Q: The target is the peptide methionine sulfoxide reductase MsrB: MILQERKNKLSPQSYHITQEAGTEPPFTGPHLNEKRDGAFACVVCGQELFSSRAKYDSGSGWPSFYEPVIQDAVNVHEDMSHGMVRTEVICASCEAHLGHVFPDGPKPSGLRFCINGHALEFIPEE

The starting binder is this nanobody: EVQLVESGGGLVKPGGSLRLSCAASGFGGGIHESFWFRQAPGKEREFVSAIGEGGITSYADSVKGRFTISRDNAKNSLYLQMNSLRAEDTAVYYCVTIAFLRGILRAYWGQGTLVTVSS

In silico complex, binder last:
Amino acid sequence: MILQERKNKLSPQSYHITQEAGTEPPFTGPHLNEKRDGAFACVVCGQELFSSRAKYDSGSGWPSFYEPVIQDAVNVHEDMSHGMVRTEVICASCEAHLGHVFPDGPKPSGLRFCINGHALEFIPEE
Amino acid sequence: EVQLVESGGGLVKPGGSLRLSCAASGFGGGIHESFWFRQAPGKEREFVSAIGEGGITSYADSVKGRFTISRDNAKNSLYLQMNSLRAEDTAVYYCVTIAFLRGILRAYWGQGTLVTVSS
């Protein structure tokens, strides 16, 4: 299945988030309370992005991770939209917008990857 | 290796001003985002200000109009001009960046400089 066909099958929310750099309202998206062991993949291309082992409760209202599964799973860019300076996180494979990363996360990285739930598909272990 | 060293903190009366400095070294390629954060006694760290590549700035609502972030790329230095200081601005102030080092993305924090606003 080619990438454009995958994009055409996205829900309106997932399309807005990943293709139009949207942000879901806090405490409203999927996966916020997901506690099972498993992987979080890009909803657009299926690349594994985050592990449940890196997920933690930040209190922010969005799924939060302290690191991706591997460094090359995501790319980061400066984002100055909405009059704010933030670091955007995108899927390294398909460039889908995922969310932002902040320097106030837990060790060992010190990072909080603040990711829209509608950008992710959860794949439970077994 | 990135090193961030803050200076310029001290004791000041309400309504006064201070200018904080942050000397950066070892910062290489990758994302070059610079921030000020602060931590008041008994509270969590909070965002104060950020400055982006094109000089675009952002501020927490509590400091807008009173604080000004700036950067001197030639000196690898970040600044925070703090005017009209209030007791609630009392905190340790941190210079912060997100950067790659050896292909690993990490947050880097300076040691902090104490600002005390008191009569």

Where do they meet?

A: The site spans target strands carrying Val76, Glu78 and Phe102, a helix carrying Gln71, and loops carrying Met80, Met84, Val85, Pro103 and Leu111. The binder's CDR2 lies by Glu78 and the methionines, CDR1 touches Val85, Arg86 and Pro103, and CDR3 reaches from Pro103 to Gln71. Numbering is sequential along each chain, with no antibody scheme. All structures and outcomes here are computed predictions, not assay results.

Q: Would L105T help or hurt the interaction?

A: It is predicted to hurt badly. Leu105, in CDR3, rests against the target's Val76 and Leu111 and makes a backbone hydrogen bond to Gln71. Threonine only grazes Gln71 and Leu111, probably being too short and polar for this hydrophobic patch. The starting design remains the current lead.

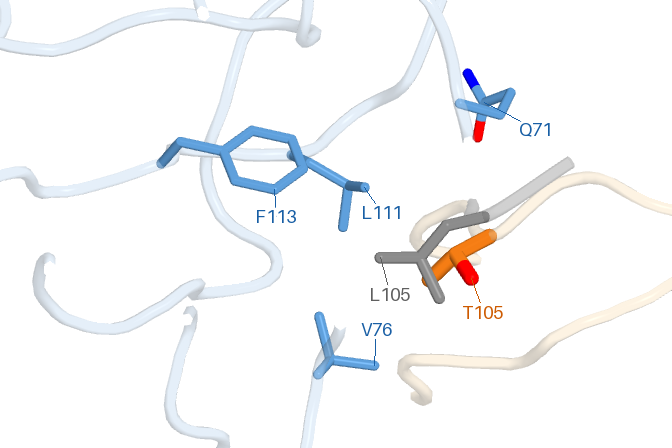
L105T is shown with the old side chain gray, the new one orange, and target Gln71, Val76, Leu111 and Phe113 blue. The close-ups each come from a single predicted structure, whose polar contacts are dashed; the text follows the consensus of the predictions, so the two can differ.

Q: Does S58M improve on the current lead?

A: No, predicted binding declines sharply. Serine and methionine at this CDR2 position both contact the target's Met84, but the binder shifts its pose, which suggests that the longer side chain is hard to accommodate.

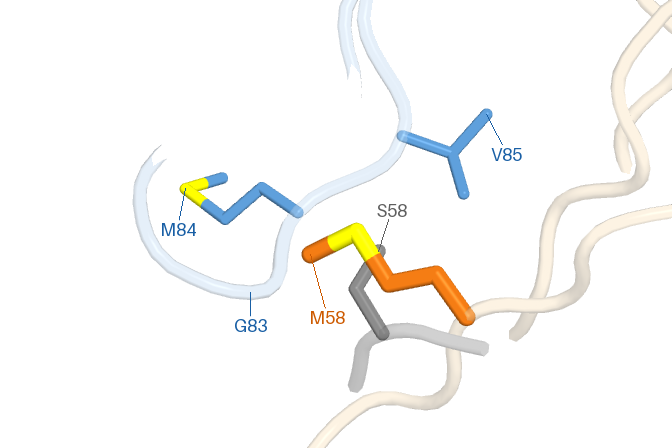
S58M is shown with target Gly83, Met84 and Val85.

Q: Up, down or flat: how does S58V affect binding?

A: Far down, in the model. Valine keeps the contact with target Met84 and adds Val85, so lost packing is not the explanation. Serine's small size or its hydroxyl may matter more than extra hydrophobic surface.

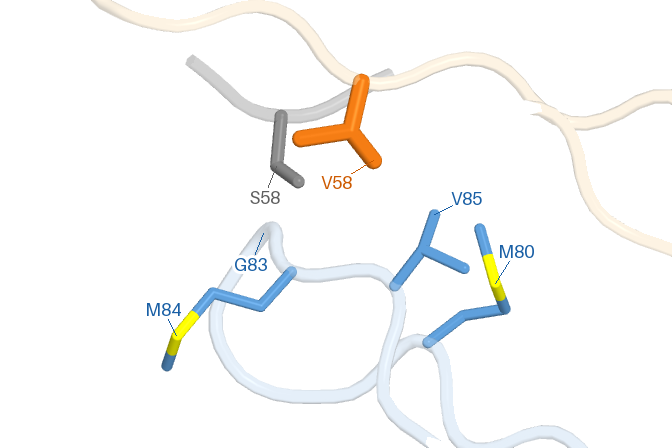
S58V is shown with target Met80, Gly83, Met84 and Val85.

Q: True or false: E53R would boost affinity.

A: False; predicted affinity stays about level, and the edit is left out. Glu53, in CDR2, makes a backbone hydrogen bond to the target's Glu78 while placing two negative charges close together. Arginine removes that repulsion but hardly contacts Glu78, and the binder's Leu105 leaves target Val76. Gain and losses may cancel.

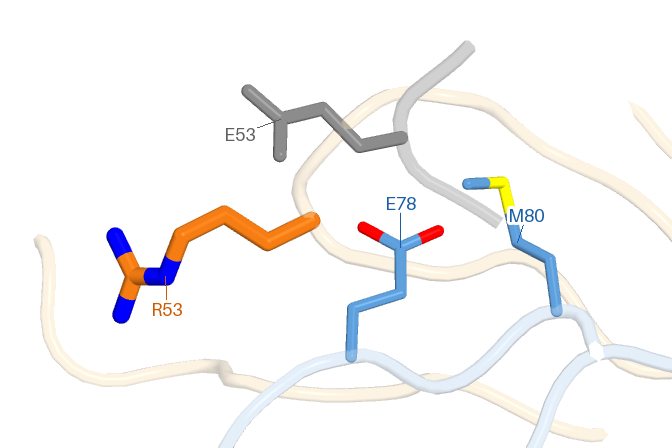
E53R is shown with target Glu78 and Met80.

Q: After I56S, does the nanobody bind more or less avidly?

A: More avidly, by the prediction, so I56S enters the current lead. Ile56, in CDR2, lies against the target's Met80 and Val85, whereas serine touches only Met80. The binder's Glu53 also stops sitting close to the like charge of target Glu78. A smaller residue may let the loop settle more comfortably.

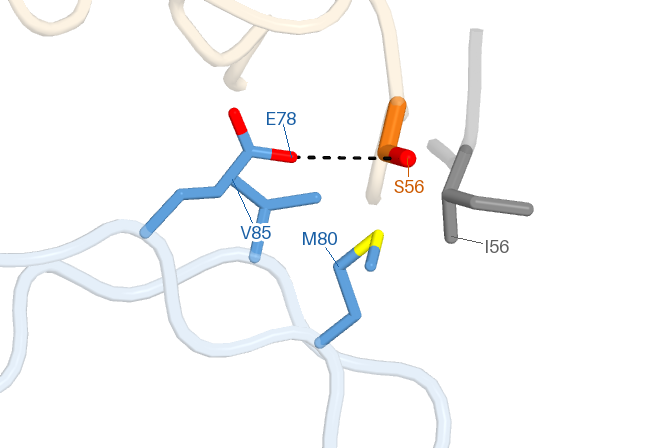
I56S is shown with target Glu78, Met80 and Val85.

Q: Would adding G54E help or hurt?

A: Neither, really, in the model, so glycine stays. The backbone at this CDR2 position hydrogen-bonds to the target's Glu78 either way. Glutamate brings a like charge near Glu78, and the binder's Ile98 loses contact with target Val101. The contacts do not explain why this costs so little.

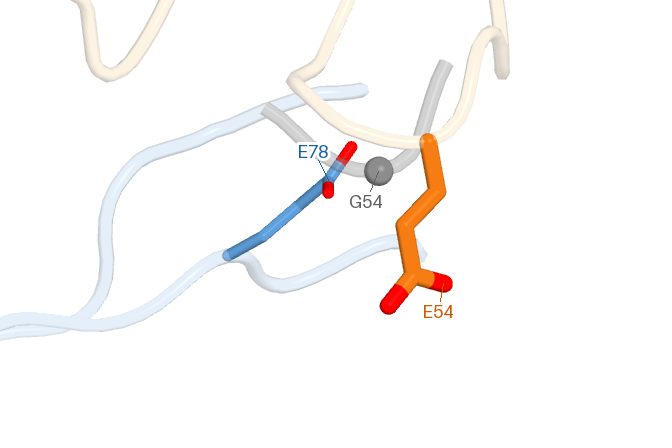
G54E is shown with target Glu78.

Q: Does I98Y bind better than the current lead?

A: No, computed binding declines steeply. Ile98, in CDR3, nestles against the target's Val101, Phe102, Pro103 and Leu111. Tyrosine keeps the last three and hydrogen-bonds to the Val101 backbone. Elsewhere the binder's Ala50 gains target Val85, but its His32, Glu33 and Gly54 lose contacts with target Val76, Arg86 and Glu78, respectively. The large ring probably disturbs the surrounding fit.

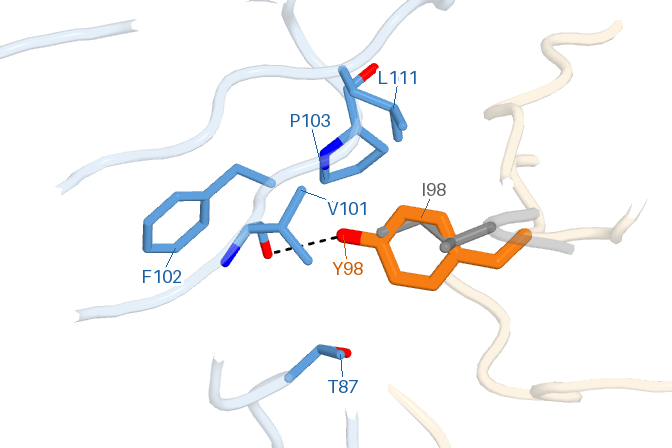
I98Y is shown with target Thr87, Val101, Phe102, Pro103 and Leu111.

Q: Up, down or flat for S58Y?

A: Down, by a large predicted margin. In the current lead, Ser58 touches the target's Met84 and Val85 and hydrogen-bonds to the Val85 backbone. Tyrosine keeps the packing but loses the bond. Taken with methionine and valine, this suggests a tight spot suited to a small polar side chain.

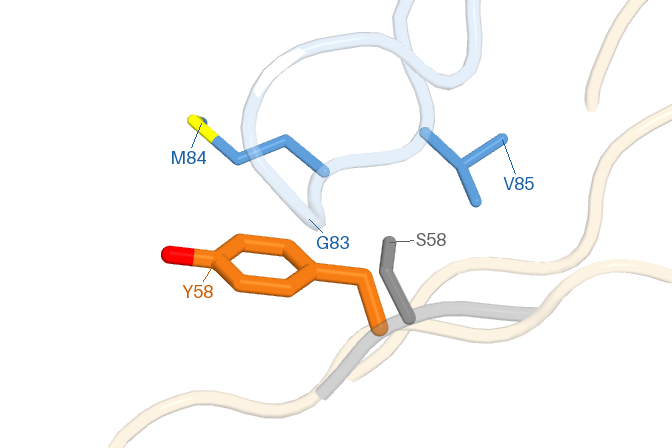
S58Y is shown with target Gly83, Met84 and Val85.

Q: True or false: G54S would raise affinity.

A: True, predicted affinity goes up, and G54S joins I56S in the current lead. Serine keeps the backbone hydrogen bond to target Glu78 and adds another through its side chain, while the binder's Phe100 gains contact with target Gln71. A hydroxyl can donate a hydrogen bond to a carboxylate, which may be why serine helps where glutamate does not.

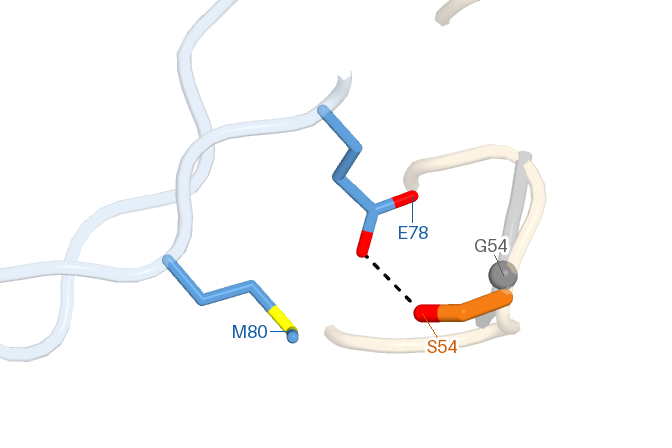
G54S is shown with target Glu78 and Met80.

Q: On this new background, does I98Y make binding more or less avid?

A: Much less avid, the model says again. Tyrosine still trades packing against target Val101 for a bond to its backbone. In this round the binder's His32 loses the target's Val76, His77 and Thr87. Both backgrounds lose CDR1 contacts, supporting the idea that tyrosine is too bulky.

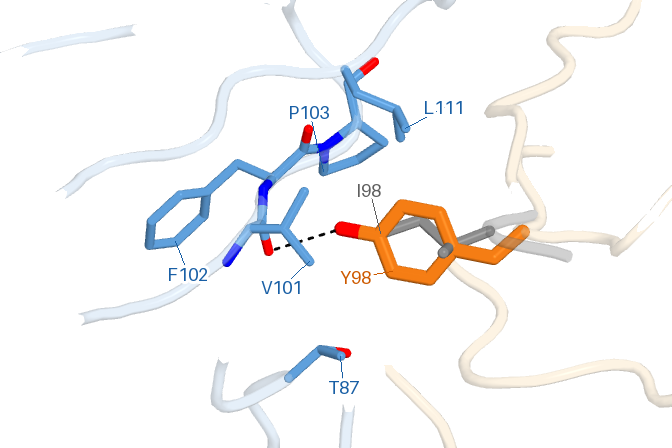
I98Y is shown with target Thr87, Val101, Phe102, Pro103 and Leu111.

Q: Would E53R help or hurt now?

A: Neither, as predicted, so Glu53 stays. Both residues make the backbone hydrogen bond to target Glu78. With arginine, the binder's His32 loses target His77 and Thr87, and its Phe100 loses target Gln71. Two level results for a charge reversal suggest that the charge here is not decisive.

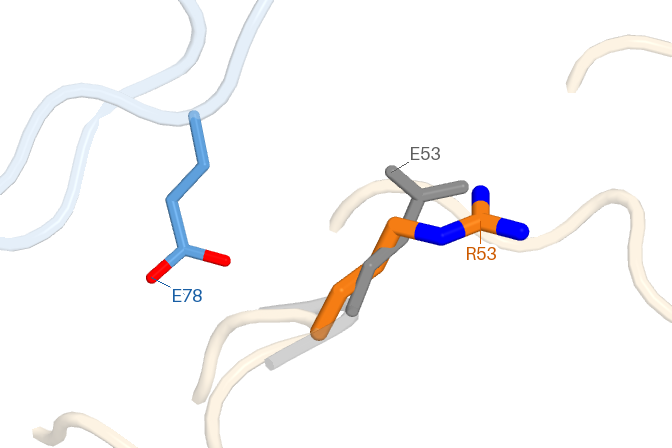
E53R is shown with target Glu78.

Q: Is I98V an improvement on the current lead?

A: No, modelled binding declines, though less than with tyrosine. Valine, one carbon smaller, keeps the target's Pro103 and Leu111 but no longer reaches Val101 or Phe102. The binder's Leu105 regains target Val76, while its Glu33 loses packing against target Arg86. Isoleucine seems to fill a space that valine underfills and tyrosine crowds.

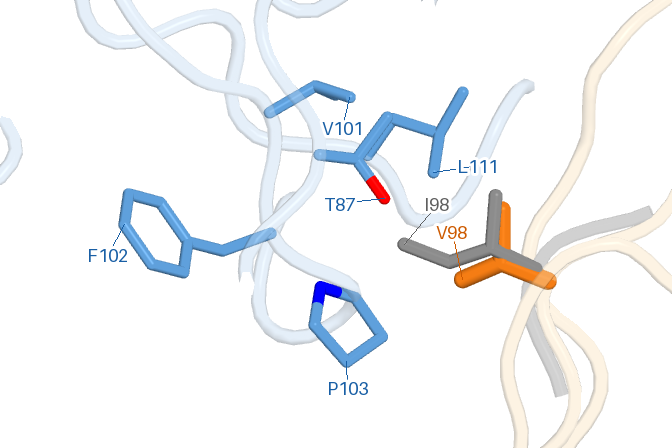
I98V is shown with target Thr87, Val101, Phe102, Pro103 and Leu111.

Q: Does L105S send binding up, down or leave it flat?

A: Far down, by the prediction. Serine keeps the backbone hydrogen bond to target Gln71 but gives up Leu111, and the binder's His32 loses target His77 and Thr87. Since the bond survives here and threonine fares as poorly, leucine's hydrophobic packing is probably what counts.

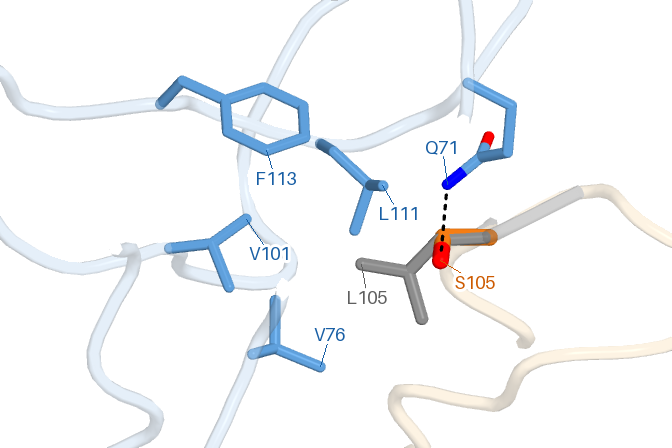
L105S is shown with target Gln71, Val76, Val101, Leu111 and Phe113.

Q: True or false: F100R would boost affinity.

A: True, computed affinity rises, and F100R is carried into the current lead. Phe100, in CDR3, lies against the target's Gln71 and Val76, which arginine only brushes. The binder's Ile104 now meets target Gln71 and its Leu105 reaches target Phe113, although its His32 loses target His77 and Thr87. Removing the ring may let the rest of CDR3 seat better.

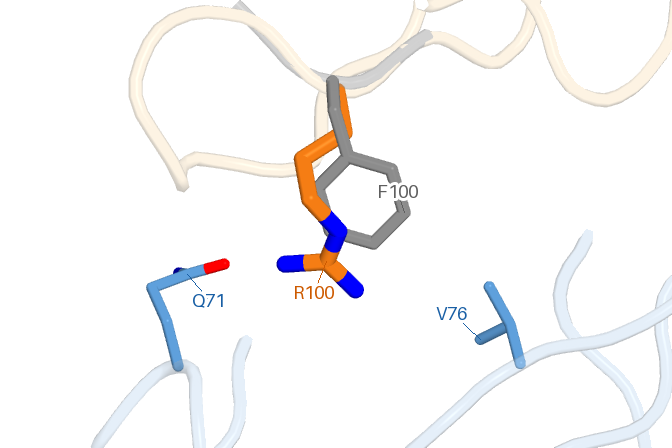
F100R is shown with target Gln71 and Val76.

Q: After I104S, is binding more or less avid?

A: Apparently neither; predicted binding looks unchanged, and Ile104 stays. Serine at this CDR3 position gives up most of isoleucine's contact with target Gln71, while the binder's Arg106 gains a hydrogen bond to the backbone of target Pro108. Either that compensates, or the lost contact is worth little.

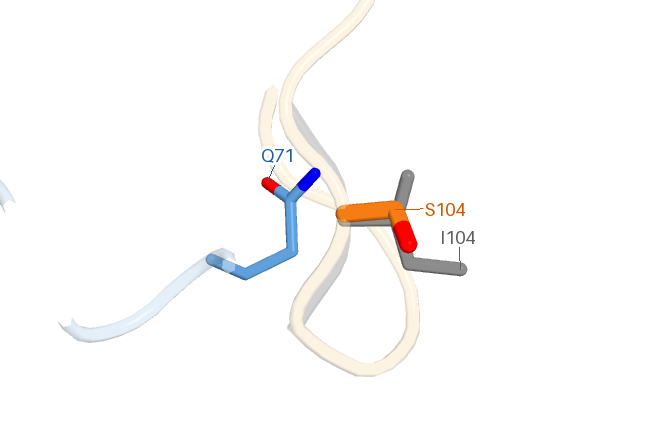
I104S is shown with target Gln71.

Q: Would E33Q help or hurt?

A: Neither, in the model, so it is not kept. Glu33, in CDR1, rests against the target's Val85 and Arg86 and hydrogen-bonds to both the backbone and side chain of Thr87. Glutamine keeps the Arg86 and Thr87 contacts and swaps packing on Val85 for a bond to its backbone. The negative charge appears dispensable.

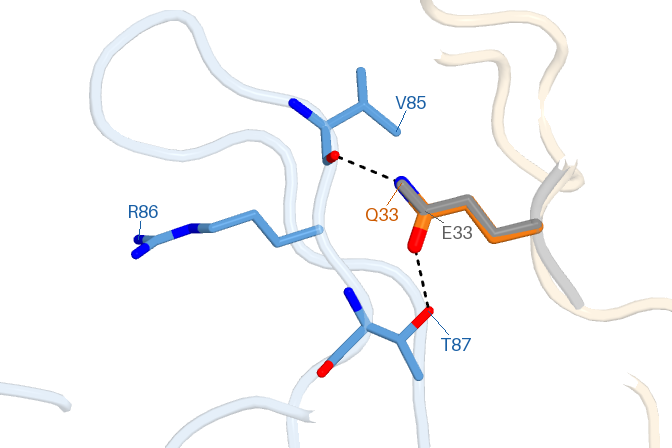
E33Q is shown with target Val85, Arg86 and Thr87.

Q: Does R100N improve on the current lead?

A: No, predicted binding is on a par, so Arg100 stays. Arginine only skims the target's Gln71 and Val76, and asparagine makes no lasting target contact. This suggests that the gain from F100R comes from removing phenylalanine more than from adding a positive charge.

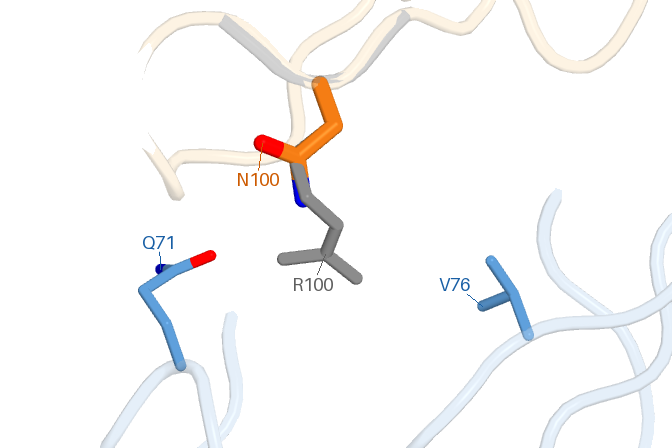
R100N is shown with target Gln71 and Val76.

Q: Which design ranks highest overall?

A: The one carrying G54S+I56S+F100R: EVQLVESGGGLVKPGGSLRLSCAASGFGGGIHESFWFRQAPGKEREFVSAIGESGSTSYADSVKGRFTISRDNAKNSLYLQMNSLRAEDTAVYYCVTIARLRGILRAYWGQGTLVTVSS

It is predicted to bind far better than the starting design, and its interface is modelled with confidence.

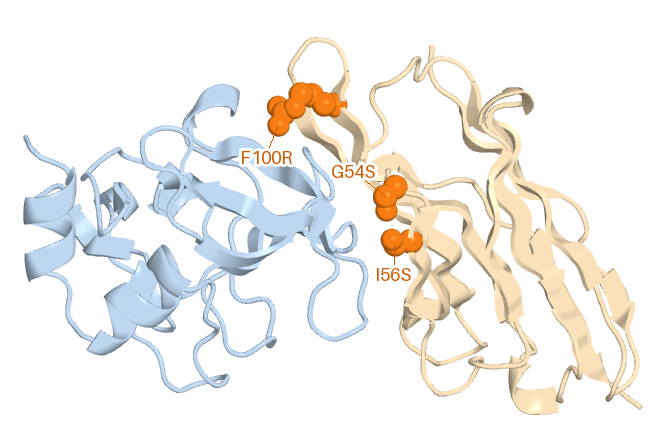
The whole final complex is shown with the target pale blue, the binder pale orange, and the side chains changed by G54S+I56S+F100R as orange spheres.

Q: What does this target want from a binder?

A: The predictions favor well-fitted aliphatic side chains in CDR3: Ile98 against the target's Val101, Phe102, Pro103 and Leu111, and Leu105 against its Leu111 and Phe113. The binder's Phe35, Phe37, Val96, Ala107 and Trp109 also surround target Pro103, though no round tests them.

In CDR2 they favor small polar residues: Ser54 bonding to target Glu78, Ser56 beside target Met80, and Ser58 bonding to the backbone of target Val85. Binder position 33 can bond to target Thr87 with either glutamate or glutamine, and positions 53 and 104 tolerate the alternatives tried.

In the binder, the predictions argue against enlarging Ser58, replacing Leu105 with a small polar residue, and making Ile98 smaller or much bulkier. They also prefer arginine or asparagine to phenylalanine at position 100, and serine to isoleucine at 56. An extra contact is not enough to make an edit favorable; it seems to pay only when the neighboring residues keep their fit.